# Mutating a minibinder against GDP-mannose pyrophosphatase

Target, GDP-mannose pyrophosphatase: MNANTKAPVVTTLLSTRFFDVIDVNDGTRPEGQGYKIIREPRPVNGVVVVPVLPDGRLVLASLMRRAIGQMSIEFPRGKIDDDETPAEAAVRELLEETGMVALQTIEIGKLHSNTSLLSSAVSVCIVEVSGDVSGETDGEVDKIMIKTRQDVQHMILRGEITDGHTLSALTLLSCHEDT

Starting binder: MTEKEFRSLVKKLIRARLSADGSEEIEEELKAEFPNDDDYETASGAANYILNLGEEDIEKFLS

Computed backbone of the complex, before any changes:
Amino acid sequence: MNANTKAPVVTTLLSTRFFDVIDVNDGTRPEGQGYKIIREPRPVNGVVVVPVLPDGRLVLASLMRRAIGQMSIEFPRGKIDDDETPAEAAVRELLEETGMVALQTIEIGKLHSNTSLLSSAVSVCIVEVSGDVSGETDGEVDKIMIKTRQDVQHMILRGEITDGHTLSALTLLSCHEDT
Amino acid sequence: MTEKEFRSLVKKLIRARLSADGSEEIEEELKAEFPNDDDYETASGAANYILNLGEEDIEKFLS
């Protein structure tokens, strides 16, 4: 067990279309007792879309999250498809979830939602939107919310927004705009 | 824990969390059966990942 502590043994515990679960063992632990990690196919596997109207208001969505058994108020987000850039995925996810037309897209950073468990990052993109709906919605957008920055701050303080992706993206937005 | 045991735990967690009766009692029993906290937390994370997929993908995993 002292052979090479820089070359961990990686074994697969679960394989799916969307992710693997792997055991990463650096040789200091018994076999099969390494750290279990959810590994996605790409180092940057998803995108969070921060839609901003010309007057500076933000667009959020309300949706049911089965994992927590309740409605969640969030920025749009999704997985990056094969052969997409993060910016392209942001435009697609915005349109699919809100029906809104993107005017300009700026990638402003990355986040890791759970560094103890998930190996991949999520890109954060500001998308300037016109406010116009394309007229071709999928019917999922009846829960669009348009809020001022101050409204969003108050919603956070009241515990109405708890999604880690959304909170992290708001932090990145704030840092980006302050520079 | 083997791949078969891990997959079984993940499936049980998904089924429990889909139950209309809530999952807390079932999850406590599963946690006691698998006392390694890291294994349980990772299985829980995998279950939640799958629960955030569409219904067709959830059913494929469970079948």
């Amino acid at each position: 067990m002292n052979a090479n502590t820089k070359a961990p043994v990686v074994t697969t515990l679960l394989s799916t279309r969307f992710f693997d679960v792997i055991d990463v063992n650096d040789g200091t632990r018994p076999e099969g007792q390494g750290y279990k990690i959810i590994r996605e196919p790409r180092p940057v596997n998803g995108v969070v879309v921060v839609p901003v109207l010309p007057d500076g208001r933000l667009v959020l969505a309300s949706l049911m999250r089965r994992a927590i058994g309740q409605m969640s108020i969030e920025f749009p987000r999704g997985k990056i498809d094969d052969d997409e850039t993060p910016a392209e995925a942001a435009v697609r996810e915005l349109l699919e979830e809100t029906g809104m037309v993107a005017l300009q897209t700026i990638e402003i950073g990355k986040l890791h939602s759970n560094t103890s468990l998930l190996s991949s990052a999520v890109s954060v993109c500001i998308v300037e939107v016109s406010g116009d709906v394309s007229g071709e919605t999928d019917g999922e957008v009846d829960k669009i919310m348009i809020k001022t920055r101050q409204d969003v701050q108050h919603m956070i303080l009241r515990g109405e927004i708890t999604d880690g992706h959304t909170l992290s993206a708001l932090t990145l937005l704030s840092c980006h705009e302050d520079t | 824990m083997t791949e078969k045991e891990f997959r079984s735990l993940v499936k049980k967690l998904i089924r429990a969390r889909l139950s209309a009766d809530g999952s807390e009692e079932i999850e406590e029993e599963l946690k006691a059966e698998f006392p390694n906290d890291d294994d349980y937390e990772t299985a829980s994370g995998a279950a939640n990942y799958i629960l955030n997929l569409g219904e067709e993908d959830i059913e494929k995993f469970l079948s």

All structures and binding outcomes here are computed predictions, not experimental measurements.

## 1. G45->L

What does G45->L do in helix 3 of the starting binder, the first baseline?

Result: It is predicted to be very harmful. G45 only grazes target I38 and L117, and with leucine the binder cannot be placed reliably. There is probably too little room here for a bulky side chain.

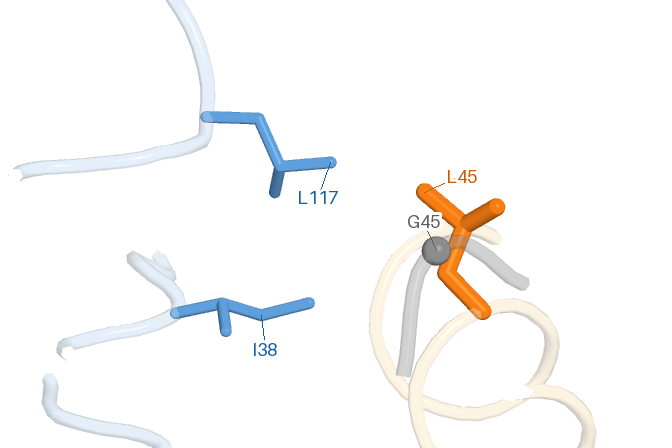
G45->L near target I38 and L117, with the old side chain gray, the new one orange and target residues blue. Each close-up shows one of several predicted models, with close polar atoms joined by dashes; the discussion ignores those that don't recur across predictions.

## 2. F6->I

How does F6->I, in binder helix 1, fare?

Result: The mutation is predicted to be harmful. The F6 ring lies against target L13, L14 and V21, whereas isoleucine reaches only V21. The smaller, branched side chain seems to cover this hydrophobic patch less well.

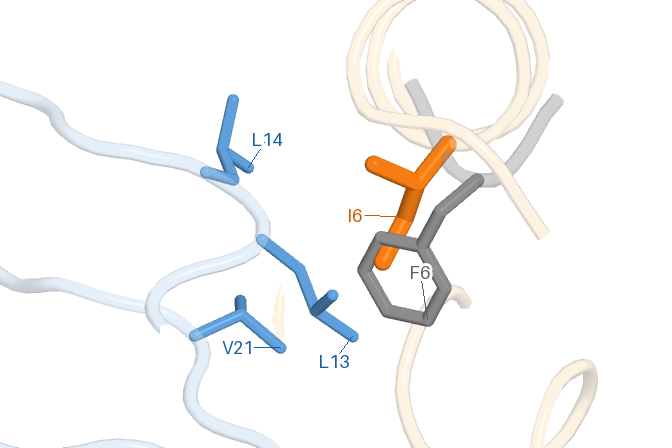
F6->I beside target L13, L14 and V21.

## 3. I50->V

What follows from I50->V in binder helix 3?

Result: A harmful effect is predicted. Both side chains touch target F19, but neighboring binder Y49 loses its packing against target F18. The extra carbon of isoleucine may help seat the helix on this target loop.

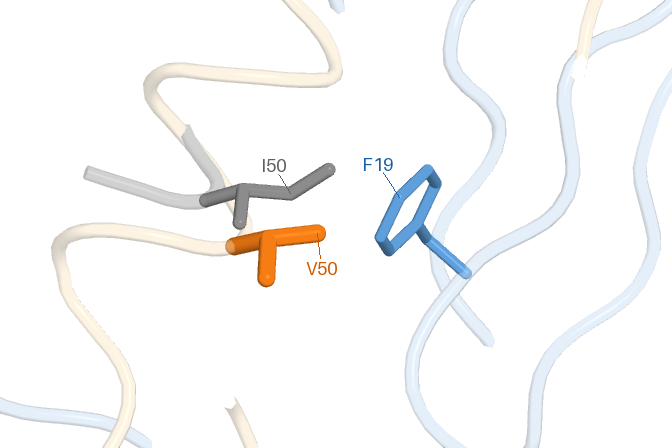
I50->V beside target F19.

## 4. F6->L

How does the binder respond to F6->L?

Result: Leucine is predicted to be harmful. It keeps the contacts with target L14 and V21 but gives up L13. Together with the isoleucine variant, this suggests that the patch needs a broad ring as well as hydrophobicity.

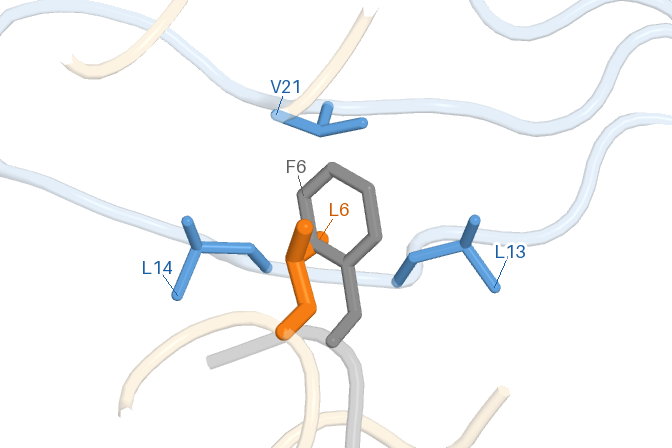
F6->L with target L13, L14 and V21.

## 5. E3->N

What is the effect of E3->N, early in binder helix 1?

Result: This is predicted to be very harmful. E3 rests against target L13, while the variant has no dependable binding position. That modest original contact does not explain so large an effect.

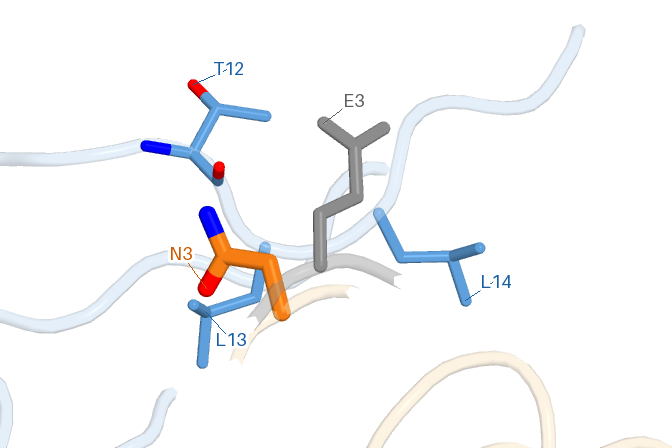
E3->N overlaid on the baseline pose, near target T12, L13 and L14.

## 6. Y49->K

What happens with Y49->K in binder helix 3?

Result: Lysine is predicted to be very harmful. Y49 nestles among target F18, F19, I38, E40 and K79, hydrogen bonding to E40 and the F18 backbone. The variant yields no trustworthy complex, probably because a thin, flexible chain cannot fill the ring's place.

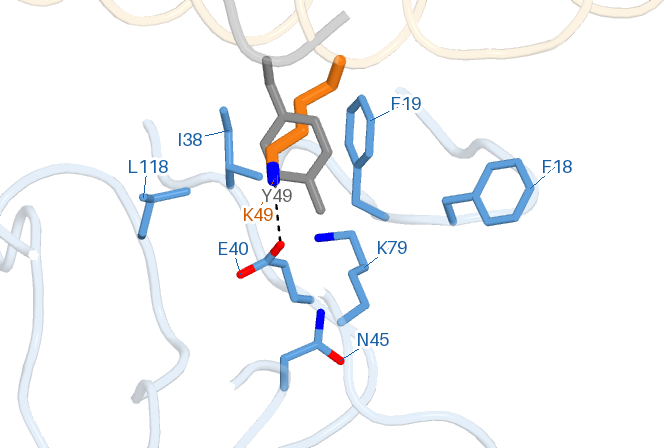
Y49->K among target F18, F19, I38, E40 and K79.

## 7. T42->Q

How does T42->Q, in binder helix 3, compare with the baseline?

Result: It is predicted to be harmful. T42 touches target K36 and L117 and hydrogen bonds to the K36 backbone. Glutamine keeps that bond, adds another to the target S116 backbone and meets target Y35. However, binder F6 leaves target L13 and V21, and binder D39 loses its salt bridge to K36. The longer side chain may push the binder out of position.

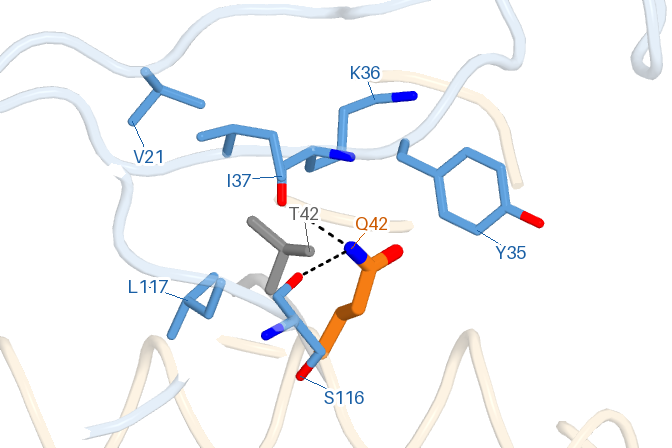
T42->Q near target Y35, K36, S116 and L117.

## 8. N48->H

What comes of N48->H in binder helix 3?

Result: The predicted effect is harmful. N48 leans on target A67, but histidine finds no lasting partner, and binder Y49 loses contact with target F18 and K79. The ring may fit poorly and disturb its neighbor.

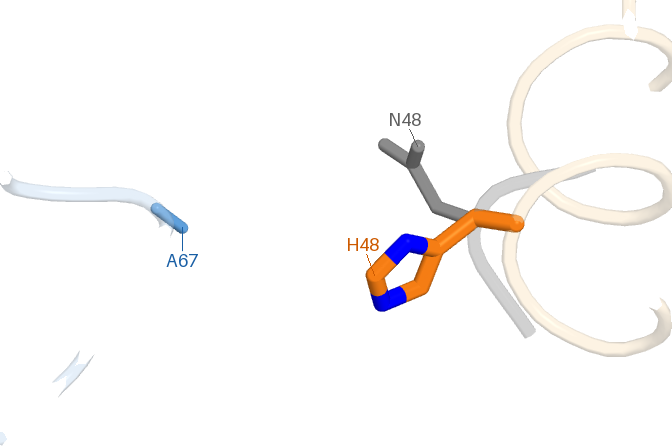
N48->H beside target A67.

## 9. N52->D

What does N52->D do at the end of binder helix 3?

Result: It is predicted to be helpful and enters the baseline. N52 only brushes target R65 and A67, whereas aspartate forms a salt bridge with R65. Since the side chains are similar in shape, the negative charge is the likely source of the gain.

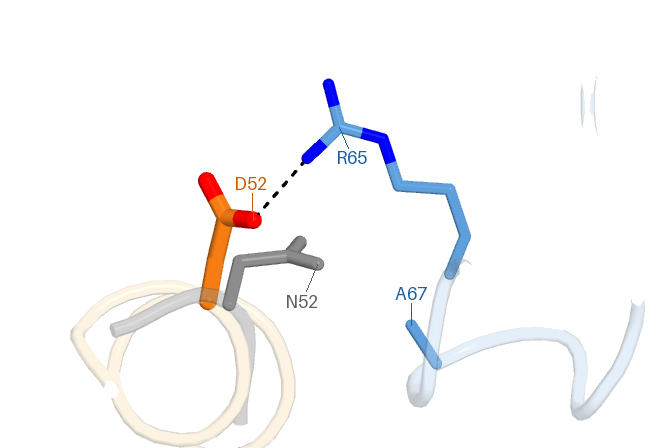
N52->D near target R65 and A67.

## 10. E3->N

With D52 in the binder, how does E3->N fare?

Result: Again it is predicted to be very harmful. Asparagine touches target L13 as glutamate does, but binder A46 loses target F19, and binder Y49 no longer lies against target F18 and K79. The change in helix 1 appears to unsettle helix 3.

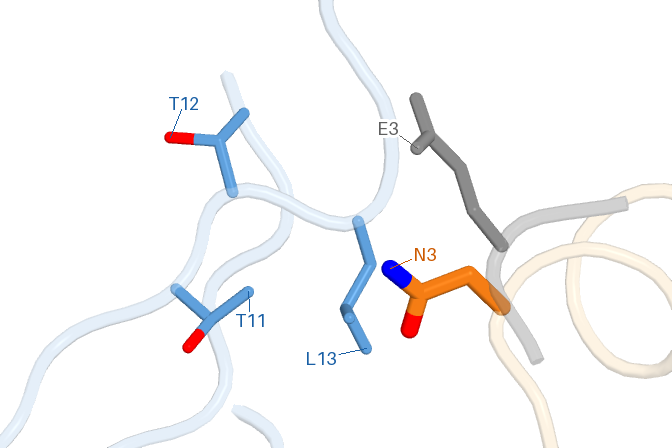
E3->N near target T11, T12 and L13.

## 11. Y49->R

How does the binder take Y49->R?

Result: Arginine is predicted to be very harmful. It retains target F19 and I38 and forms a salt bridge with E40, but loses tyrosine's contacts with F18 and K79. As with lysine, positive charge seems a poor substitute for the aromatic ring.

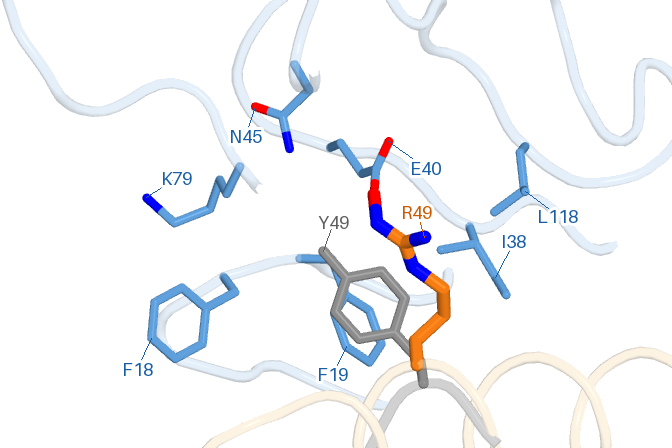
Y49->R among target F18, F19, I38, E40 and K79.

## 12. E3->W

What happens when the binder carries E3->W?

Result: The mutation is predicted to be harmful, though less so than asparagine. Tryptophan sits against target L13 just as glutamate does, so the contacts leave the loss unexplained.

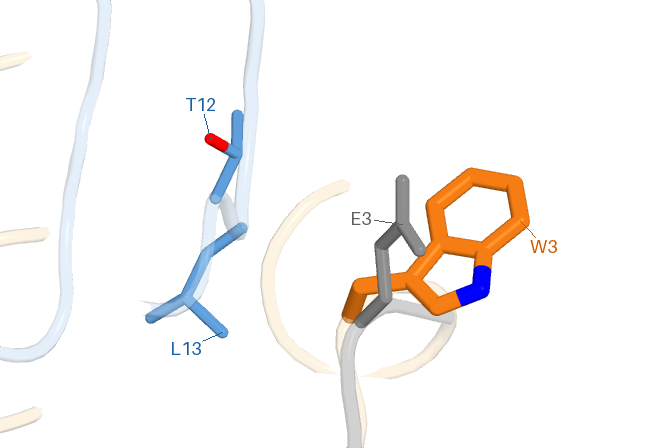
E3->W beside target T12 and L13.

## 13. D39->L

What is the effect of D39->L, early in binder helix 3?

Result: This mutation is predicted to be helpful and joins D52 in the baseline. The salt bridge to target K36 disappears, and leucine only skims target L13 and K36. Meanwhile, binder E3 gains contact with target L14, and binder E3 and R7 hydrogen bond to the target S15 backbone. The benefit may be indirect, arising from a better seated helix 1.

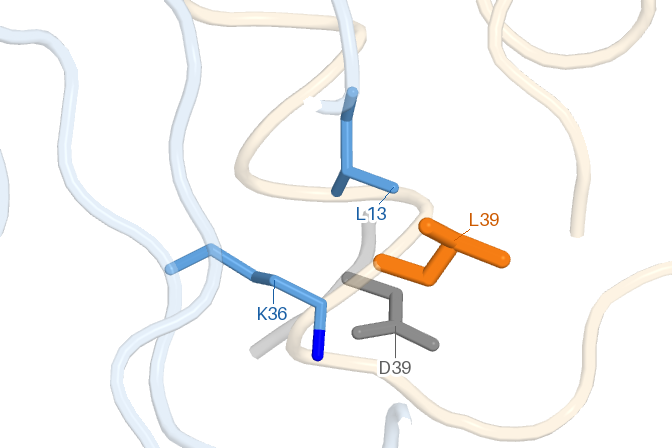
D39->L near target L13 and K36.

## 14. E3->N

What does E3->N do in a binder carrying both L39 and D52?

Result: A very harmful effect is predicted here too. Asparagine keeps target L13, loses L14 and hydrogen bonds to the backbone of target T12 instead of S15. Binder R7 also loses its bond to S15. Asparagine may be too short, or too poor at forming helices, for this position.

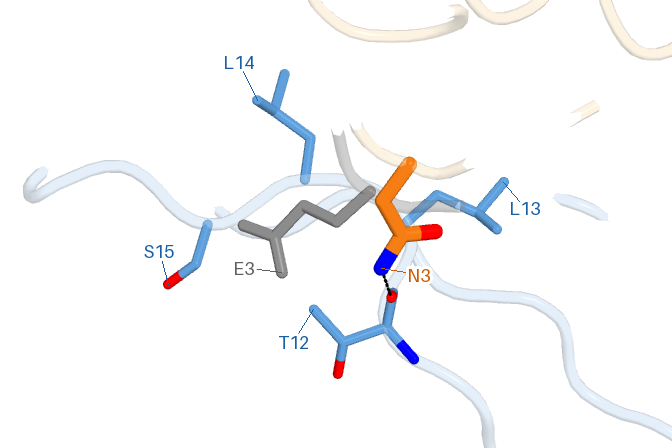
E3->N with target T12, L13, L14 and S15.

## 15. F6->P

How does the binder variant F6->P compare with the baseline?

Result: Proline is predicted to be harmful. It holds target L13 but loses L14 and V21, and binder F61 also parts from L14. Reduced coverage of the patch is again a likely cause, and proline may also strain helix 1.

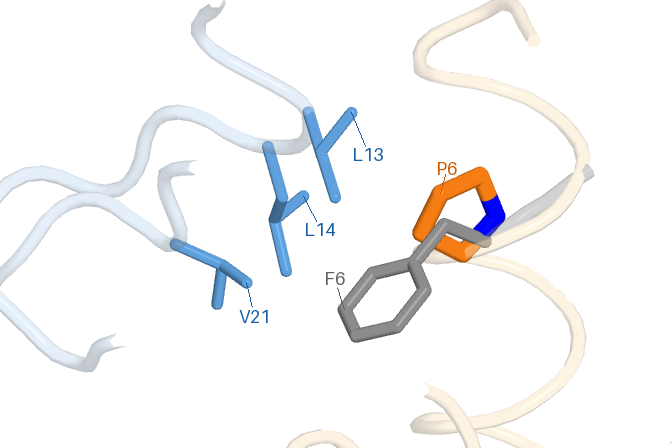
F6->P beside target L13, L14 and V21.

## 16. T42->A

What follows from T42->A in the binder?

Result: Alanine is predicted to be helpful and is carried forward. In this baseline, T42 touches target K36 and L117 without its earlier hydrogen bond, and alanine keeps only K36. Contacts alone do not explain the gain. A small, helix-favoring residue may let the binder settle more easily, which would also fit the glutamine result.

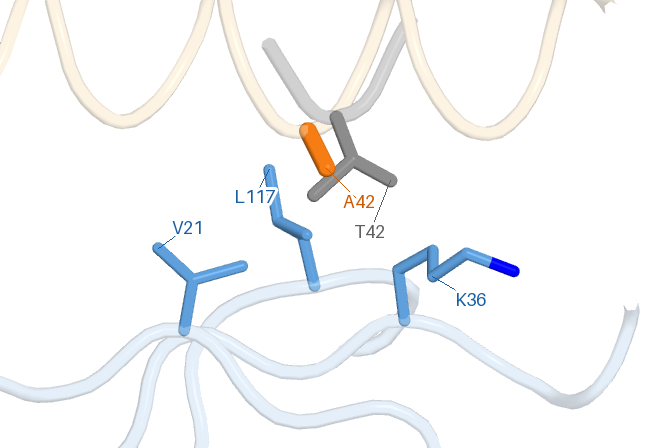
T42->A near target V21, K36 and L117.

## 17. D52->E

How does the binder respond to D52->E?

Result: The change is predicted to be harmless but essentially neutral, so the baseline keeps D52. Aspartate here forms salt bridges with target R65 and R77, while glutamate pairs only with R65. A negative charge near R65 may be what matters most.

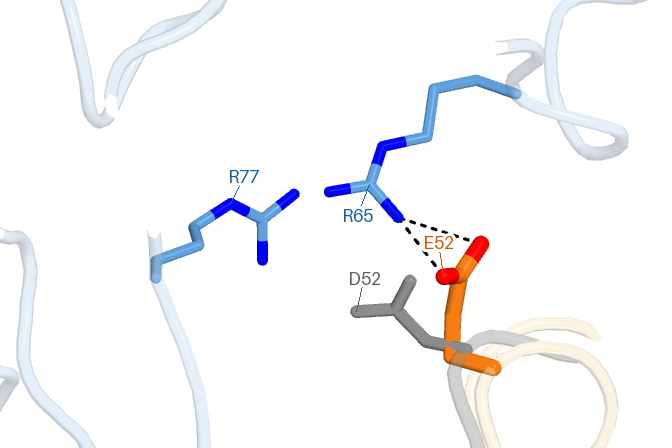
D52->E beside target R65 and R77.

## What the predictions favor

The best design combines D39->L, T42->A and N52->D, and is predicted to bind far better than the start.

Its sequence: MTEKEFRSLVKKLIRARLSADGSEEIEEELKAEFPNDDLYEAASGAANYILDLGEEDIEKFLS

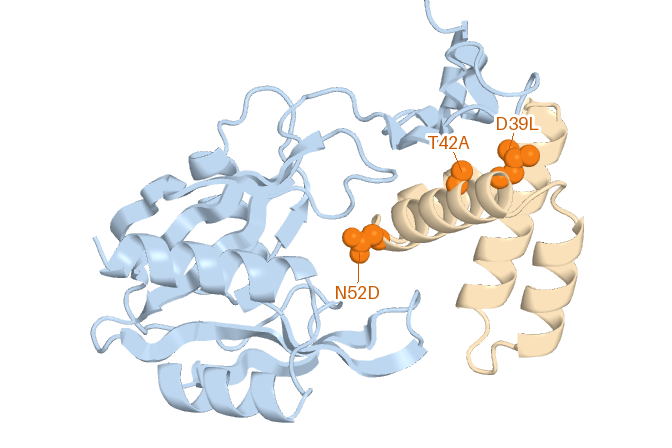
The whole final complex, with the target pale blue, the binder pale orange and the side chains from D39->L, T42->A and N52->D as orange spheres.

The predictions favor aromatic anchors on the binder: F6 on the hydrophobic strand residues L13, L14 and V21 of the target, and Y49 among target F18, F19, I38, E40 and K79. Beside the tyrosine, binder N48 is preferred to histidine and I50 to valine. Binder E3 is the favored partner for target L13 through S15, and an acidic side chain at binder position 52 suits target R65. Along helix 3, small residues are favored at positions 42 and 45, and leucine over aspartate at 39.

The mutations to avoid most, by prediction, are asparagine at binder position 3, leucine at 45, and lysine or arginine at 49. New hydrogen bonds or salt bridges do not appear to compensate for loosening the aromatic anchors.